Designing a minibinder against ComFB

The target was competence protein ComFB from Spongiibacter.

Target sequence: MFLSEDVHNFMEALVEEEFSRRNLPSQYERSYLEDLFCLSLNALPAKYVRHALDMRMYMSPEERGELELQVRKAVENASEILRRDRRSENRDD

Starting binder: SALERAERALLREVNRQIRIARRRAARIGDSALAKRFIRAHFRRERFELELAIFKLLDAGHPKQEVRRIYYMLYRRMRRAREELIRAQ

Structure prediction before any mutation:
């Protein structure tokens, strides 16, 4: 039984949207974006859903704004962590 | 309309991804590996579909129509996934 096929973390979509808003995919290689994505998600409360559309469609504007702010801050903090790590070591995957 | 064009484009992409999954799974000799590929492929495609649908919702299209399009495409992918898994 593979329940993970049909259940996922709603926050993944919000982080992807923030990456797109910042135009990050055109600025960074895939491995950096994957590290940033992981760090961002690990700093955010998970919201497991079966269908992200239903959550997004019925989420109030206030809830949406709160989550987007949390996501923006998480991405900013994760970016700072990776900036410090690159100064202290030469990472390449 | 713009929504109707978007619906057709999404349907074409979903159908393309189903064809890719079928072709690649058929070339995998090991049943367990083929099933893992199919599951990963459709999990990724479902995520991509949701992102595309969010853009339609944010563009101000009627919620009920956006929801209809999403579930039609989601069910299409889920059925294809289940059929391909059974065939392995």
């Amino acid at each position: 039984m593979f329940l993970s096929e049909d259940v996922h973390n709603f926050m993944e979509a919000l982080v992807e949207e923030e990456f797109s808003r910042r135009n990050l995919p055109s600025q960074y290689e895939r491995s950096y974006l994957e590290d940033l994505f992981c760090l961002s998600l690990n700093a955010l409360p998970a919201k497991y859903v079966r269908h992200a559309l239903d959550m997004r469609m019925y989420m109030s504007p206030e809830e949406r704004g709160e989550l987007e702010l949390q996501v923006r801050k998480a991405v900013e903090n994760a970016s700072e962590i990776l900036r410090r790590d690159r100064r202290s070591e030469n990472r390449d995957d | 309309s713009a929504l109707e064009r978007a619906e057709r484009a999404l349907l074409r992409e979903v159908n393309r991804q189903i064809r890719i999954a079928r072709r690649r799974a058929a070339r995998i000799g090991d049943s367990a590996l083929a099933k893992r590929f199919i599951r990963a492929h459709f999990r990724r495609e479902r995520f991509e579909l949701e992102l595309a649908i969010f853009k339609l919702l944010d563009a101000g299209h009627p919620k009920q129509e956006v929801r209809r399009i999403y579930y039609m495409l989601y069910r299409r992918m889920r059925r294809a996934r289940e059929e391909l898994i059974r065939a392995q």

All structures and binding effects described here were predicted by a model, not measured in a laboratory.

1. For binding to the target, F54I was predicted to be detrimental. On the binder's second helix, Phe54 had rested against target Ala13, Ala52, Leu53 and Arg56. Isoleucine reached only Arg56, and neighboring binder residues lost contacts too, suggesting that the broad ring helped seat the helix.

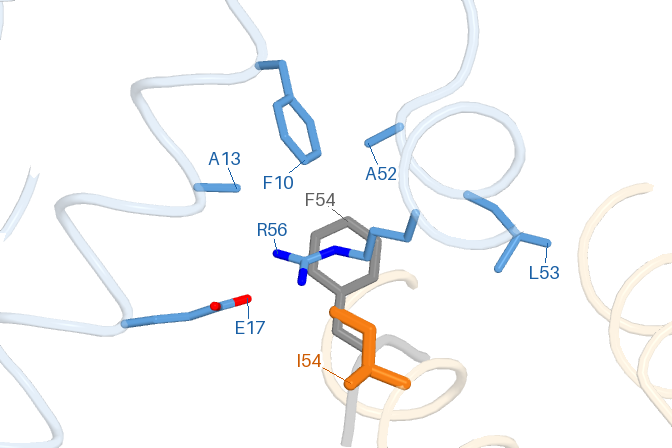
F54I beside target Ala13, Ala52, Leu53 and Arg56, with the old side chain gray, the new one orange and target residues blue. The close-ups each come from a single predicted structure, whose polar contacts are dashed; the text counts only contacts that most of the models share.

2. With Y71H introduced, predicted affinity fell. Tyr71, on the binder's third helix, had touched target His51 and hydrogen-bonded to target Asp54. Histidine kept only the His51 contact, perhaps because it was too short to span both.

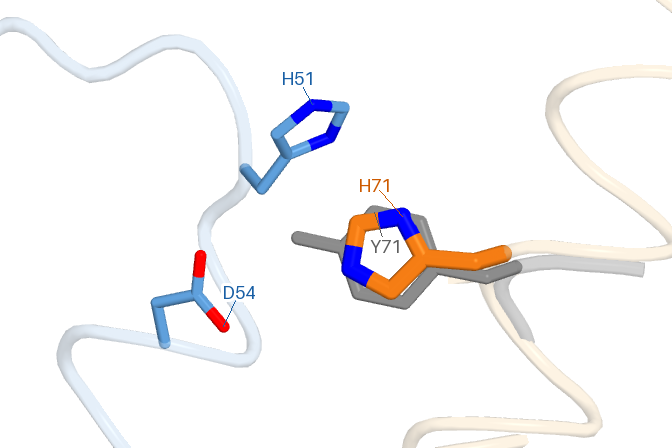
Y71H beside target His51 and Asp54.

3. Carrying R39F, E50H, D58I and Q64I, the binder was predicted to be far weaker than the incumbent, still the starting design. It could not be placed reliably. The edits removed side chains that had formed salt bridges with target Glu5 and Arg56 and hydrogen bonds with target His8 and Ala52.

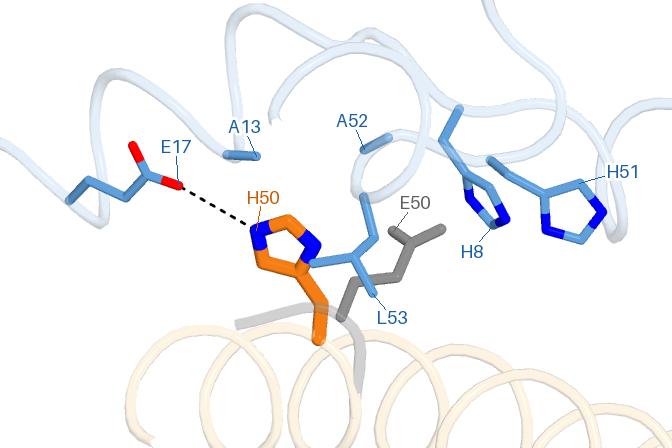
E50H near target His8, His51 and Ala52.

4. When R43K, R46A, R78F and R81E were applied, modelled binding weakened sharply, leaving no dependable pose. Binder Arg46 and Arg81 had both paired with target Asp6, so removing one positive charge and reversing the other plausibly suited that acidic spot poorly.

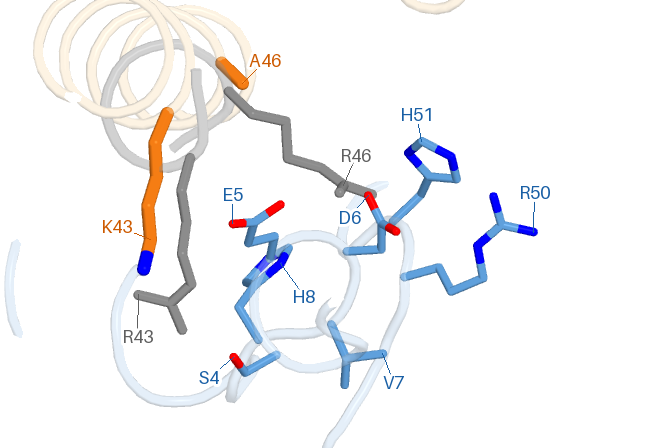
R46A and R43K near target Ser4, Asp6, His8 and His51.

5. Together, R43P, L51E, R67D and Y71L were highly detrimental to predicted binding. The binder's placement was uncertain, but proline could have distorted its second helix, and aspartate put a negative charge where binder Arg67 had paired with target Asp54.

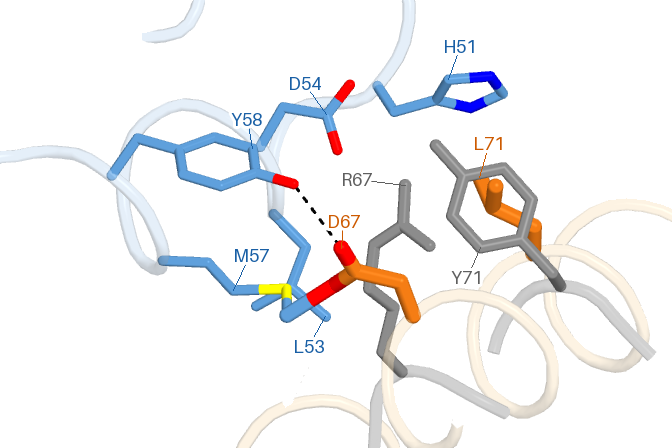
R67D and Y71L near target His51, Asp54 and Met57.

6. With R46A, F54M, Y70F and R81Q introduced, computed affinity fell steeply, and no trustworthy complex emerged. The binder gave up groups that had bonded to target Glu5, Asp6 and His51, along with its own Phe54 ring, so no single loss could be blamed.

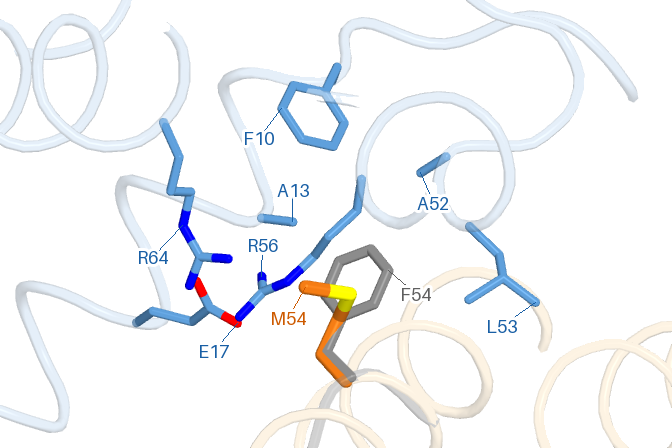
F54M laid onto the earlier design's pose, near target Ala13, Ala52 and Arg56.

7. Carrying E50D, the binder was predicted to be stronger than the incumbent, and replaced it. On the second helix, Glu50 had hydrogen-bonded to target His8 and the backbone of target Ala52, whereas aspartate kept only the His8 bond. Binder Leu57 gained contact with target Arg56, while binder Phe54 lost target Leu53. The shorter acid may have let the helix settle differently, though the contacts did not clearly explain the gain.

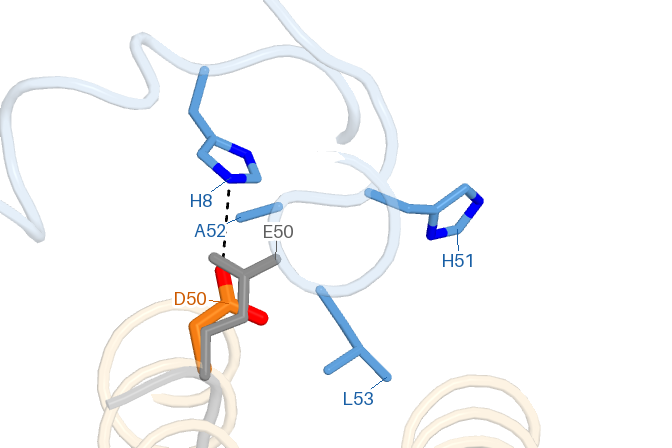
E50D beside target His8 and Ala52.

8. When R75N was applied, modelled binding stayed about the same, and the edit was dropped. Neither side chain at this third-helix position touched the target consistently, which probably explained the indifference.

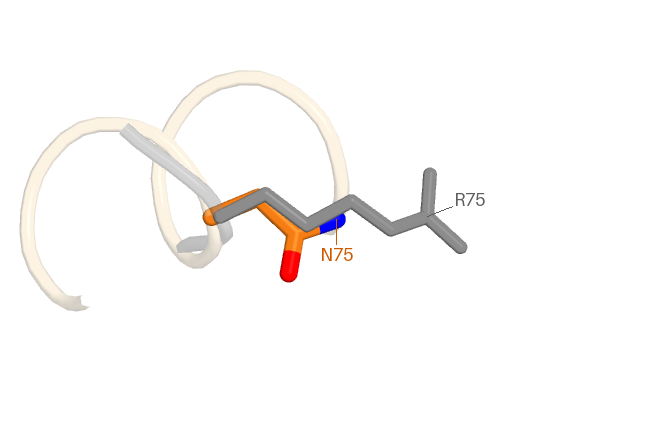
R75N, with no target residue close enough to draw.

9. As a set, R43E, R67K, Y70F and Y74R were strongly detrimental to predicted binding. Binder Lys67 preserved arginine's contacts, but Glu43 lost the hydrogen bonds to the target backbone at Ser4 and Val7. Binder positions 70 and 74 both let go of target His51, as did the binder's unedited Arg46. Loosening several holds on the target's loops may have added up.

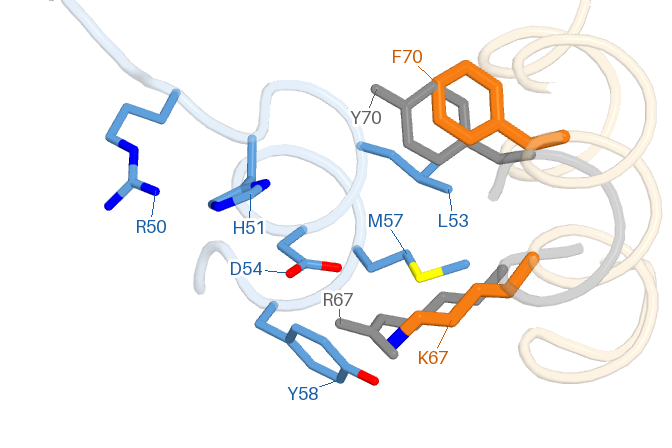
R67K and Y70F near target His51, Leu53, Asp54 and Met57.

10. With R39K, F54P, Y70W and R81I introduced, predicted affinity plunged, and the binder found no convincing position. Proline was a likely culprit, since it both removed the binder's Phe54 ring and interrupted helical hydrogen bonding. Isoleucine also could not replace the salt bridges to target Glu5 and Asp6.

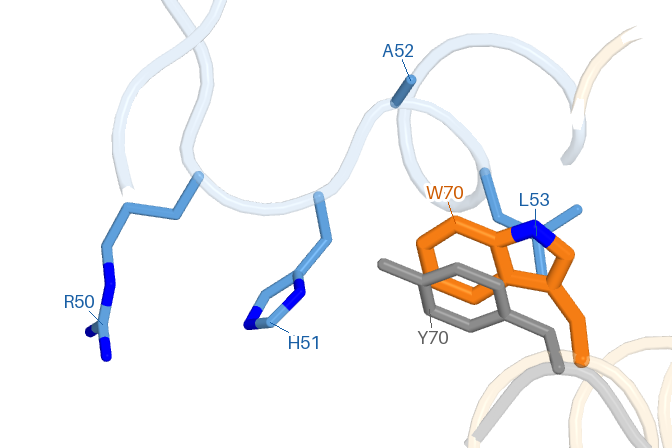
Y70W near target His51 and Leu53.

11. Carrying R46Q, D50F, R67F and Y70A, the binder was expected to be much weaker than the incumbent. No reliable pose was available to explain why, though bulky nonpolar rings had replaced the charged partners of target His8 and Asp54.

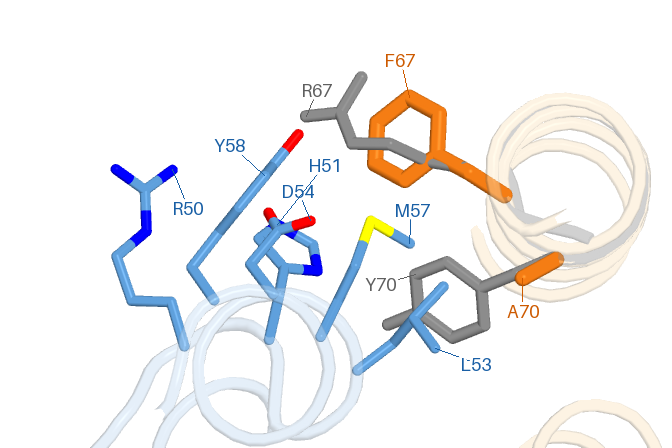
R67F and Y70A laid onto the earlier design's pose, near target His51, Leu53 and Asp54.

12. When R39F, F47K, L51I and D58K were applied, computed binding was essentially unchanged, and the incumbent stayed. Binder Phe39 still lay against target Phe2 and Glu5, without arginine's salt bridge, while binder Lys47 traded packing for a salt bridge to target Glu16. Binder positions 51 and 58 disengaged, and Phe54 lost some packing. New charge pairs, including binder Arg43 with target Glu5, may have compensated.

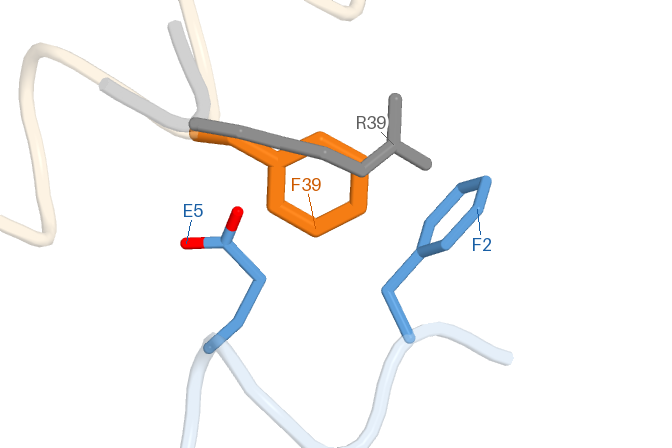
R39F beside target Phe2 and Glu5.

13. For predicted binding, R43E, F47L, K63Y and Y71A were severely detrimental. Binder Leu47 retained contact with target Ala13 and Glu16, and binder Tyr63 gained a hydrogen bond to target Asp54 as position 71 lost one. Binder Glu43, however, gave up its backbone bonds and sat near the like charge of target Glu12. As in variant 9, binder Arg46 also released target Arg50 and His51. The shared R43E edit was suspect, but not isolated.

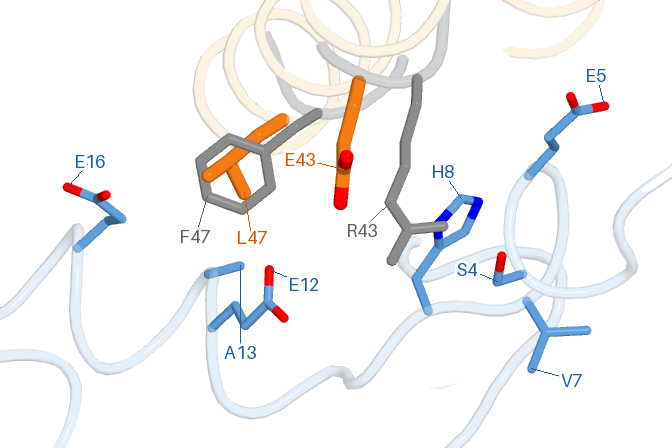
F47L and R43E near target Ser4, Glu12, Ala13 and Glu16.

14. With F47L, I53S, Y70W and Y71M introduced, predicted affinity rose, and all four edits entered the incumbent. Binder Trp70 lay against target His51 and Leu53 without tyrosine's hydrogen bond, and binder Leu47 kept target Ala13 and Glu16. The binder's Ser53 and Met71 only grazed the surface, and its Arg46 lost two partners, target Arg50 and His51. The larger ring may have helped offset this, as may new contacts from binder Arg43, Asp50 and Leu51 to target Glu12, Ala52 and Glu17, respectively.

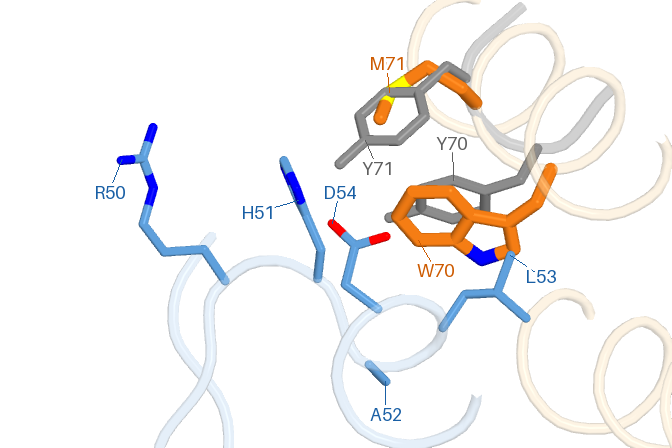
Y70W and Y71M near target His51, Leu53 and Asp54.

15. Carrying R46L, L47W, D58T and M71N, the binder was predicted to be far weaker than the incumbent, with its placement unresolved. Leucine could not reproduce binder Arg46's hydrogen bond to target His8, nor threonine the salt bridges from binder Asp58 to target Arg56 and Arg64. Tryptophan may also have crowded the interface.

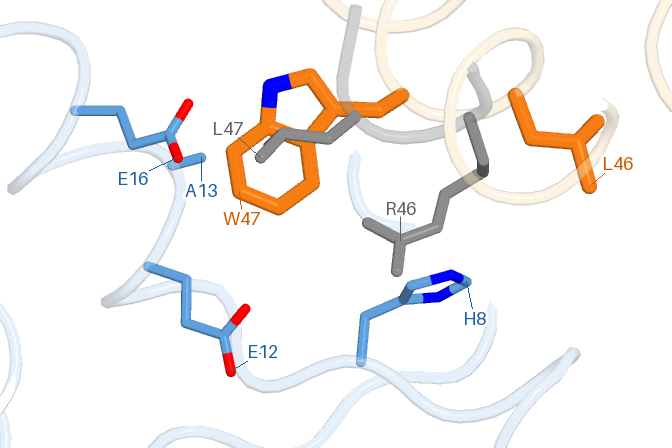
L47W and R46L near target His8, Ala13 and Glu16.

16. When S31P, L33E, Q64M and R78K were applied, modelled binding strengthened, giving a new incumbent. On the binder's third helix, Lys78 formed a salt bridge with target Asp6, which arginine had only brushed. Binder Met64 skimmed target Met57, and positions 31 and 33 still made no lasting contact. The new bridge was the most visible explanation, though effects on the binder's fold were also possible.

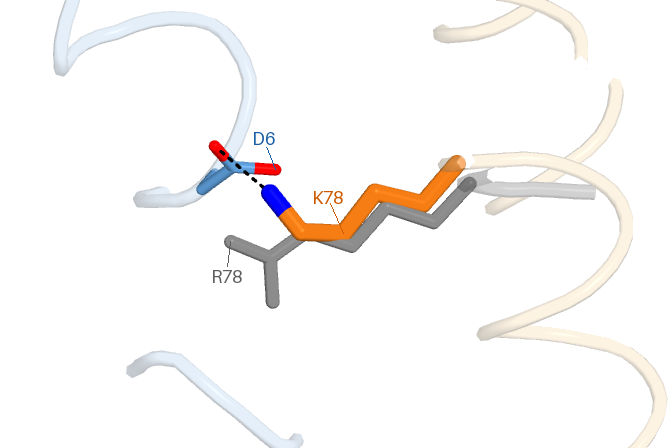
R78K beside target Asp6.

Variant 16 was the best overall, predicted to bind far better than the start. It carried S31P, L33E, F47L, E50D, I53S, Q64M, Y70W, Y71M and R78K.

Final binder: SALERAERALLREVNRQIRIARRRAARIGDPAEAKRFIRAHFRRERLELDLASFKLLDAGHPKMEVRRIWMMLYRRMKRAREELIRAQ

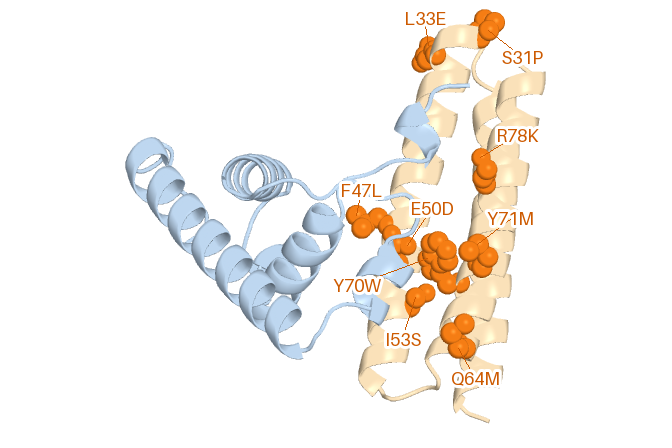
The final complex, with the target pale blue, the binder pale orange and side chains that differ from the start as orange spheres.

The predictions favored a nonpolar center on the binder's second and third helices. Binder Phe54 covered target Phe10, Ala13, Ala52, Leu53 and Arg56, flanked by leucines at 47, 51 and 57, while an aromatic ring at 70 met target His51 and Leu53. At binder position 50, aspartate was preferred to glutamate.

Around that center, they favored complementary charges. Binder Arg39, Lys78 and Arg81 faced target Glu5 and Asp6, binder Arg67 paired with target Asp54, and binder Asp58 with target Arg56 and Arg64, although the charges at 39 and 58 were dispensable in one combination. Binder Arg46 supplied a hydrogen bond to target His8.

The single edits argued against isoleucine at binder position 54 and histidine at 71, though methionine at 71 was accepted alongside other edits. More tentatively, since the evidence came from combinations, the predictions favored keeping the binder's Arg46 and Arg81 and avoiding acids at 43 or 67 and proline within the contacting stretch of the second helix.